# Side-chain swaps in an antibody Fv against a SPOR domain-containing protein

The starting antibody covers one face of a helix and the neighbouring C-terminal strand of its target, a SPOR domain-containing protein from Burkholderiaceae. CDR-H2 rests on the helix, CDR-L1 and CDR-L3 meet the strand, and CDR-H3 spans the two. All structures and binding outcomes here are computed, not measured.

Target sequence: MRFFEFNSIKPTGPLSPEQARIKSLKDQAKRAQAAVKAERARQKIQAGQRELTKVESTKKMTSNSFKAQYKMNNPYSSWMTAGTYRNFNDALAAALRKKKAGAIVVRVEDGAKMVIYSS

Starting design: VH: QVQLVQSGAEVKKPGASVKVSCKAFGYTFTSYGIHWVRQAPGQGLEWVGWIYPFIDYTNYAQKFQGRVTMTRDTSISTAYMELSRLRSDDTAVYYCARQRLRFNRFDIWGQGTMVTVSS VL: DIQMTQSPSSVSASVGDRVTIACRASESVDYYLNWYQQRPGKAPQLLIYAASRLQSGVPSRFSGSGSGTDFTLTINSLQPEDFATYYCQQVLETPYTFGGGTKLEIK

Folding the sequences together gives this model.
């Protein structure tokens, strides 16, 4: 008989053994879900940190290492190296000396292997 | 302020020579290329050649080989183009342009020098 | 020598229009392609370098695309100051040849 039960009133007595076991499993699930969320957040932070390190390394490589390269005989031969320099103008000067000496093409790569000059 | 200032207009007879100057301001003259580009009245742009003042390296379009000489005076930050054995189809505006050597870009242009060749 | 072909040779357009200009190289120039604007009576000005990189101070309505042999300059929302002649230039190997130009005129 439900004489004093209202829709807004909840039971306040202790849980049955069966109810307590269900609550324990639900609490374990909530803790596991929170742990998964925390781990995903940590992985996003680590991925972002790896990307920042990659950008910083690329900037260093593009500003302090330059390779002068040339081909003497035909466009299908391998690139030969005239030298590697810390200064772009020195690398370019070396490449242009090879061009003067008869190289058919010359170029300068930065430390990230990007071709930044060609003639 | 970075700029290139060219010498004034010239009127020449066929068979003569002309020497156009290009004075650089506001930057390290030897760290950039200087290119010469001409434009006949109502026509497009034509590459003549270039000089790299750092090492006095020059390279000319085949059309001008034997008639053009490009020089520089680093003490006054000035490049020169001399064109000999002038003919009427050499009538053009002659531009100098600074080459920012990374990525081969011509970022600063002189005002142009009109060279008129007529009998 | 690498030959550069621009099309169209001229185009009429209104303020606010979108215009595209094509440039084709006779052999691959990778990304070594510059675009210039030349207003009447003035020296050329660099707009785009390395096919798609915007030069400092150039409005973002200008963009470049392409690689190899086929390149496009796009001008979004034309302004009155954009009526000029446009040139492409390959800068892979000397002689650094130009396209024939495209004259952009007000309709």
């Amino acid at each position: 008989m439900r004489f004093f039960e209202f829709n807004s009133i909840k039971p306040t007595g202790p849980l049955s053994p069966e109810q307590a076991r269900i609550k324990s499993l639900k609490d374990q699930a909530k803790r596991a879900q929170a742990a998964v969320k925390a781990e995903r957040a940590r992985q996003k932070i680590q991925a972002g940190q790896r990307e920042l390190t990659k950008v910083e390394s690329t900037k260093k490589m593009t500003s302090n290492s330059f390779k002068a390269q040339y081909k003497m005989n035909n466009p299908y031969s391998s690139w030969m190296t005239a030298g590697t320099y810390r200064n772009f103008n020195d690398a370019l000067a070396a490449a242009l000396r090879k061009k003067k000496a008869g190289a058919i093409v010359v170029r300068v790569e930065d430390g990230a292997k990007m071709v930044i000059y060609s003639s | 302020q970075v700029q290139l200032v060219q010498s004034g207009a010239e009127v020449k007879k066929p068979g003569a020579s002309v020497k156009v100057s290009c004075k650089a301001f506001g930057y390290t003259f030897t760290s950039y290329g200087i290119h010469w580009v001409r434009q006949a009245p109502g026509q497009g742009l034509e590459w003549v050649g270039w000089i790299y003042p750092f090492i006095d390296y020059t390279n000319y379009a085949q059309k001008f080989q034997g008639r053009v000489t490009m020089t520089r005076d680093t003490s006054i930050s000035t490049a020169y183009m001399e064109l000999s054995r002038l003919r009427s189809d050499d009538t053009a505006v002659y531009y100098c342009a600074r080459q920012r050597l990374r990525f081969n870009r011509f970022d600063i242009w002189g005002q142009g020098t009109m060279v008129t060749v007529s009998s | 020598d690498i030959q550069m072909t621009q099309s169209p040779s001229s185009v009429s357009a209104s303020v606010g229009d979108r215009v595209t200009i094509a440039c084709r190289a006779s052999e691959s120039v990778d990304y070594y392609l510059n675009w210039y604007q030349q207003r009447p009576g003035k020296a050329p000005q660099l707009l785009i370098y390395a096919a798609s990189r915007l030069q400092s101070g150039v409005p973002s309505r200008f963009s470049g695309s392409g690689s190899g042999t086929d390149f496009t300059l796009t001008i979004n929302s034309l302004q009155p100051e954009d009526f000029a002649t446009y040139y492409c230039q390959q800068v892979l190997e000397t002689p650094y040849t130009f396209g024939g130009g495209t004259k952009l005129e007000i309709k």

Numbering is sequential along each chain. Every mutant is built on and compared with the template, the best design up to that point.

## 1. Light-chain Y32L

All told, the light-chain Y32L mutant is predicted to bind more strongly. The CDR-L1 tyrosine lies against target V115 and S118 and hydrogen-bonds to the V115 backbone, whereas leucine only grazes these residues. The contacts do not explain the gain. This mutant becomes the template.

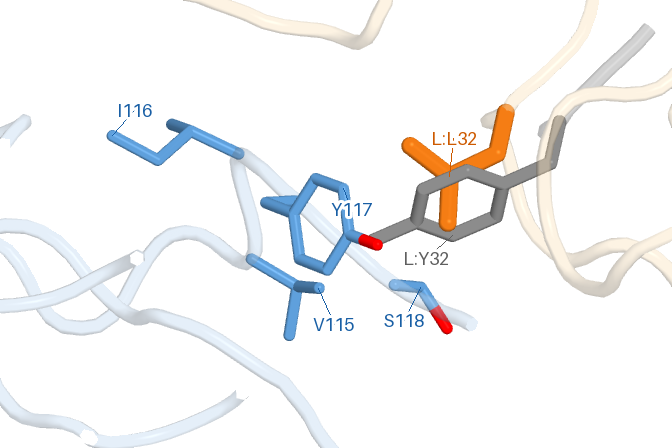
Light-chain Y32L beside target V115 to S118, with the old side chain gray, the new one orange and target residues blue. Each close-up shows one of several predicted models, with close polar atoms joined by dashes; the text follows the consensus of the predictions, so the two can differ.

## 2. Heavy-chain I55W and N104Y

In this binder, heavy-chain I55W with N104Y sharply reduces predicted binding. In the template, heavy-chain I55 sits on target A93 and L96, while heavy-chain N104 touches target Y117 and hydrogen-bonds to the S118 backbone. The mutant cannot be placed reliably. Larger rings may crowd either site, but neither swap is tested alone. The template stays.

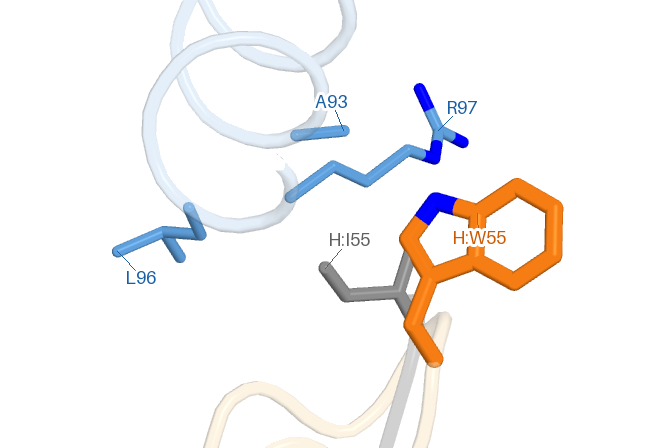
Heavy-chain I55W, laid onto the template's pose, near target A93, L96 and R97.

## 3. Heavy-chain Q99Y and F103V, light-chain Y96M

Heavy-chain Q99Y and F103V with light-chain Y96M are flagged by the prediction as probably far looser than the template. Before the swaps, heavy-chain Q99 skims target Y117, and heavy-chain F103 covers target M114 and I116, pairing backbones with the latter. Light-chain Y96 hydrogen-bonds to the target S118 backbone.

Valine offers less nonpolar surface and methionine lacks the hydroxyl, but with no dependable structure these are only candidate causes. The swaps are dropped.

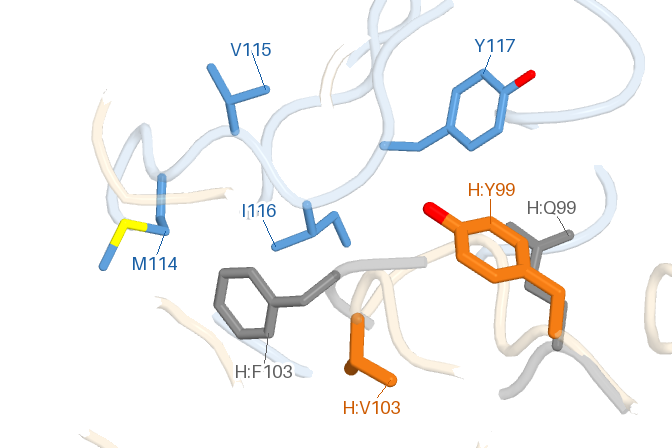
Heavy-chain F103V and Q99Y, laid onto the template's pose, beside target M114 to Y117.

## 4. Heavy-chain F54I, light-chain L32I and Y96L

Overall, the mutant combining heavy-chain F54I with light-chain L32I and Y96L is predicted to bind much more weakly. It gives up the heavy-chain ring resting on target N89 and A93 and the light-chain hydroxyl bonded to target S118. Light-chain L32 has little contact to lose. The binding geometry is again uncertain, and the shared loss of light-chain Y96 suggests, without proving, that this tyrosine matters. The template stands.

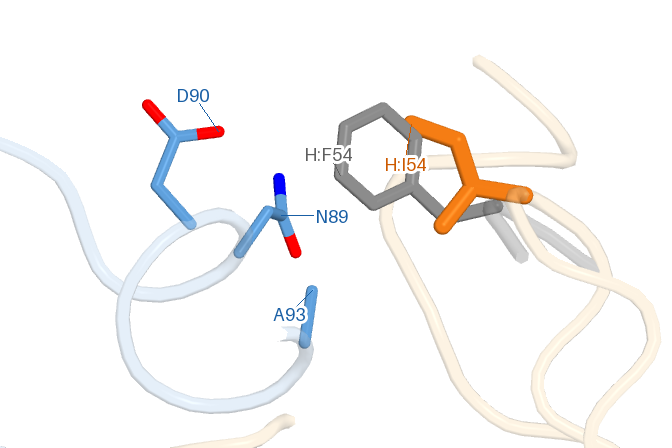
Heavy-chain F54I, laid onto the template's pose, near target N89, D90 and A93.

## 5. Heavy-chain R102Y, light-chain E93H and T94D

In this binder, heavy-chain R102Y with light-chain E93H and T94D boosts predicted binding. The CDR-H3 arginine touches target T62 and I116 and hydrogen-bonds to the T62 backbone. Tyrosine instead lies across target D110, M114 and I116, hydrogen-bonds to D110 and pairs backbones with I116.

In CDR-L3, where the old residues only brush target S119, light-chain H93 settles against it and light-chain D94 forms a salt bridge with target K99. The Fv shifts, gaining backbone hydrogen bonds from heavy-chain G33 and Q99 to target Y117 but losing the bond from light-chain Y31 to target V115. Strand coverage and charge pairing may both help. All three swaps enter the template.

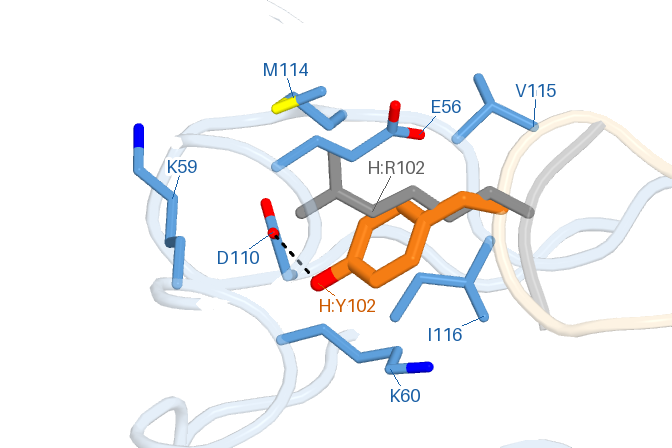
Heavy-chain R102Y, with the old binder laid onto the new pose, near target K59, D110, M114 and I116.

## 6. Heavy-chain R100F, light-chain Y31N

Heavy-chain R100F with light-chain Y31N is flagged as tighter than the template in the prediction. Phenylalanine, like arginine, only skims target S57, I116 and Y117, and neither light-chain residue holds a lasting contact.

Elsewhere, the heavy-chain S31 backbone gains a hydrogen bond to target N89 and heavy-chain F103 meets target V115, while light-chain contacts with target R42 and Q49 lapse. The benefit may therefore be indirect. Both swaps are carried forward.

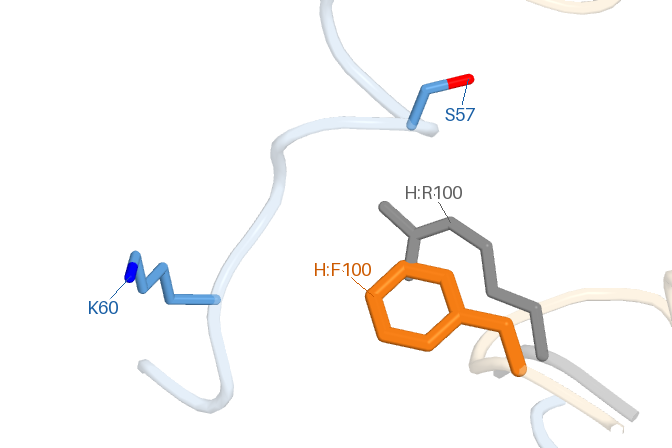
Heavy-chain R100F near target S57 and K60.

## 7. Light-chain D30S

All told, the light-chain D30S mutant is expected to bind about as well as the template. Neither aspartate nor serine engages the target steadily, so the charge at this CDR-L1 position appears to matter little. The template keeps aspartate.

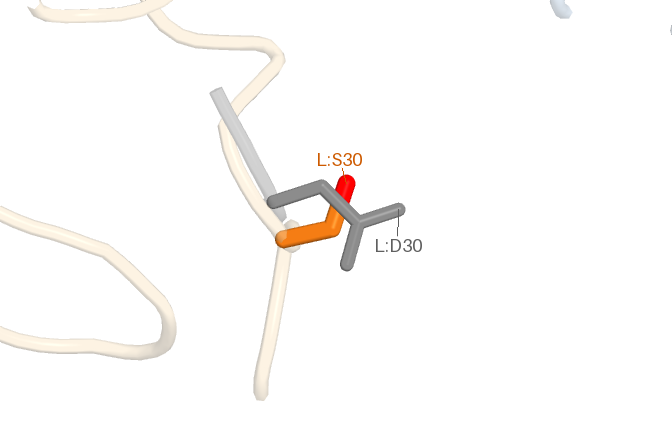
Light-chain D30S, with no target residue close enough to be drawn.

## 8. Heavy-chain F103L

In this binder, heavy-chain F103L greatly reduces predicted binding. Phenylalanine covers target M114 and V115 and pairs backbones with V115. Leucine keeps M114, but its backbone bond moves to target I116. The Fv shifts, and heavy-chain G33 and Q99 lose their bonds to target Y117.

Since leucine is also hydrophobic, this single swap suggests that the ring's size or flat shape is what suits the strand. The template keeps phenylalanine.

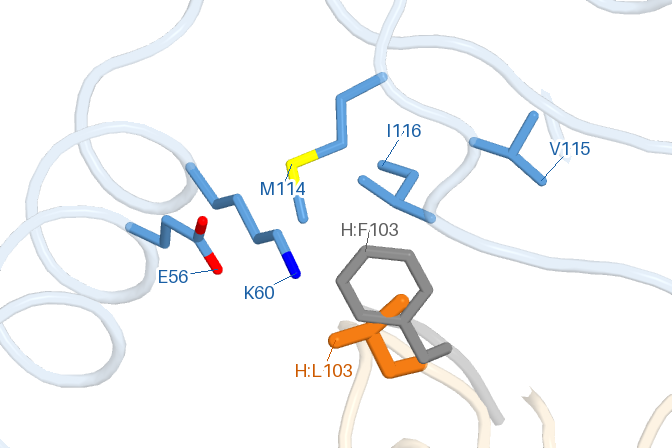
Heavy-chain F103L among target E56, K60, M114, V115 and I116.

## 9. Heavy-chain Y102K, light-chain L92F

The prediction flags heavy-chain Y102K with light-chain L92F as probably looser than the template. Lysine still touches target I116, but loses the tyrosine's backbone pairing there and its contacts with target K59, D110 and M114. Despite its charge, it forms no salt bridge with D110.

Light-chain F92 keeps the backbone bond to target S118, but loses leucine's contact with target V105 and its pairing with S119. The Fv moves, and either swap could be responsible. Neither is kept.

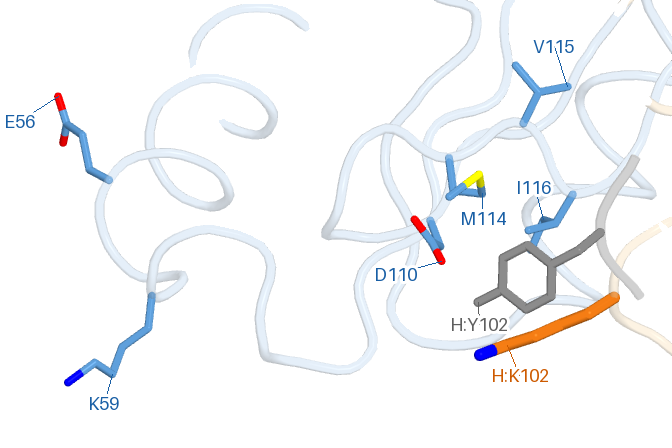
Heavy-chain Y102K near target K59, D110, M114 and I116.

## 10. Heavy-chain R105N

Overall, the heavy-chain R105N mutant is predicted to bind more weakly. Arginine reaches from CDR-H3 to hydrogen-bond with the target E56 backbone, while asparagine makes no persistent contact, probably because it is too short. Arginine stays.

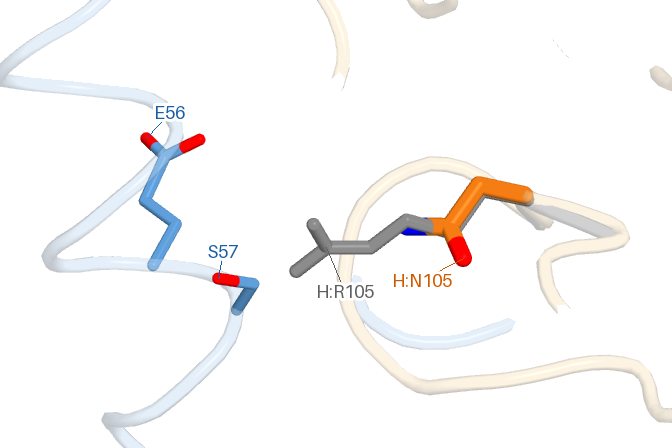
Heavy-chain R105N near target E56 and S57.

## 11. Heavy-chain S31Y and Y52E

In this binder, heavy-chain S31Y with Y52E strongly reduces modelled binding. The CDR-H1 swap loses serine's backbone bond to target N89. In CDR-H2, glutamate still touches target L92, but lacks the tyrosine's hydrogen bond to N89 and its contact with L96. A carboxylate plausibly suits this leucine patch poorly, although its effect is not isolated. The template is unchanged.

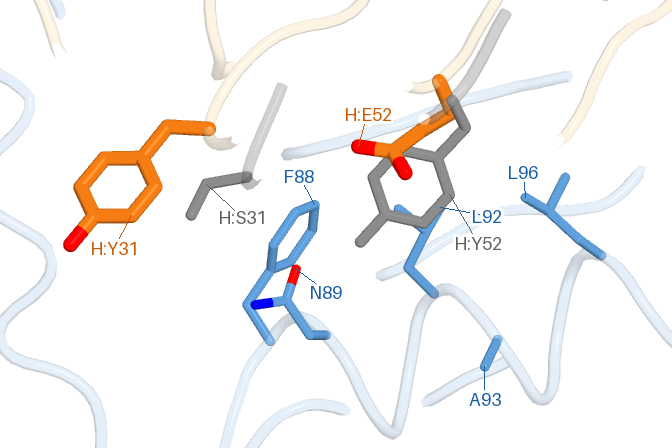
Heavy-chain Y52E and S31Y beside target F88, N89, L92, A93 and L96.

## 12. Heavy-chain F54I and F100P, light-chain R53K

Heavy-chain F54I and F100P with light-chain R53K are flagged as far looser than the template in the prediction. Isoleucine loses the ring's contact with target N89, and proline loses phenylalanine's faint contacts. In CDR-L2, arginine forms a salt bridge with target E56, whereas lysine merely grazes target M114 in a shifted complex. Keeping the positive charge thus does not preserve the bridge here, though no single swap can be blamed. All are discarded.

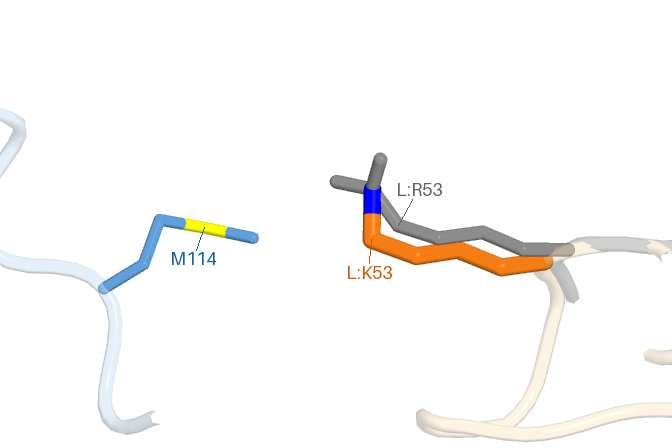
Light-chain R53K, with the old binder laid onto the new pose, near target M114.

## 13. Heavy-chain F100P and Y102R

All told, the heavy-chain F100P and Y102R mutant is predicted to bind much like the template. Proline trades phenylalanine's glancing contacts for one with target F88. Arginine loses the tyrosine's backbone pairing but still touches target I116, and it adds a salt bridge to target D110 and a bond to the T62 backbone.

These gains may offset the bonds to target Y117 that are lost as the Fv shifts. Proline appears tolerable here, which casts suspicion on the other swaps in mutant 12. The template is retained.

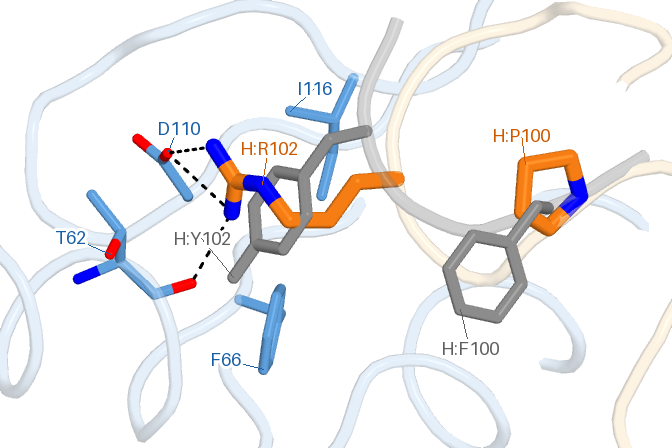
Heavy-chain Y102R and F100P, with the old binder laid onto the new pose, near target T62, F66, D110 and I116.

## 14. Heavy-chain T30N, F103K and R105L

In this binder, heavy-chain T30N, F103K and R105L together greatly reduce predicted binding. Asparagine, like threonine, only brushes target N89. Lysine loses the ring's cover of target M114 and V115, and its backbone bond slips to I116 as the Fv moves. Leucine cannot replace arginine's side-chain bond to target E56. These losses echo mutants 8 and 10, and the template stands.

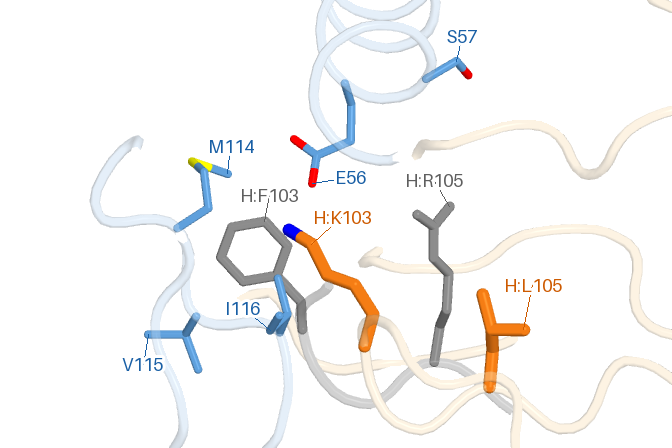
Heavy-chain F103K and R105L near target E56, S57, M114, V115 and I116.

## The resulting design

Mutant 6 is the best overall and is predicted to bind far more strongly than the start. It carries heavy-chain R100F and R102Y, with light-chain Y31N, Y32L, E93H and T94D.

Final design: VH: QVQLVQSGAEVKKPGASVKVSCKAFGYTFTSYGIHWVRQAPGQGLEWVGWIYPFIDYTNYAQKFQGRVTMTRDTSISTAYMELSRLRSDDTAVYYCARQFLYFNRFDIWGQGTMVTVSS VL: DIQMTQSPSSVSASVGDRVTIACRASESVDNLLNWYQQRPGKAPQLLIYAASRLQSGVPSRFSGSGSGTDFTLTINSLQPEDFATYYCQQVLHDPYTFGGGTKLEIK

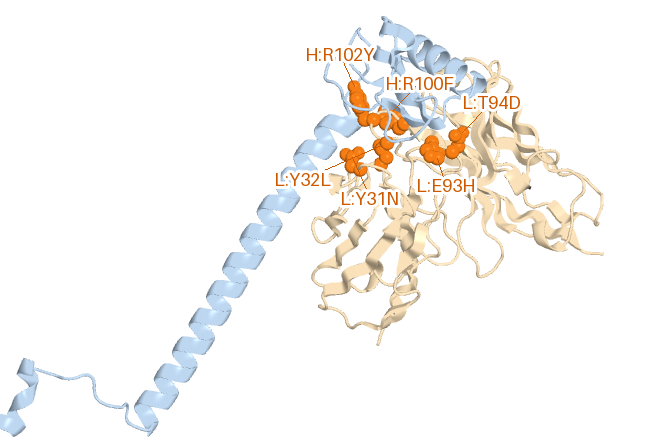
The whole final complex, with the target pale blue, the binder pale orange and side chains that differ from the start as orange spheres.

## What the target wants from a binder

Along the target's C-terminal strand, the predictions favor backbone pairing backed by aromatic side chains. The clearest case is heavy-chain F103, where even leucine falls far short. Heavy-chain position 102 seems to need a side chain that engages target D110: tyrosine does, and arginine can in a suitable setting. Combined swaps give weaker support to heavy-chain N104 and light-chain L92 and Y96.

On the target helix bearing N89, L92 and L96, the predictions favor keeping the aromatic and aliphatic face of heavy-chain Y52, F54 and I55. Near target E56, they favor long arginines at heavy-chain 105 and, less certainly, light-chain 53. An acid at light-chain 94 complements target K99, and leucine is preferred to tyrosine at light-chain 32 for reasons the contacts leave open.

The changes to avoid are removing the ring at heavy-chain 103 and shortening heavy-chain 105. More tentatively, the predictions disfavor extra bulk at heavy-chain 55 and 104, loss of the light-chain Y96 hydroxyl, and negative charge against the helix's leucines.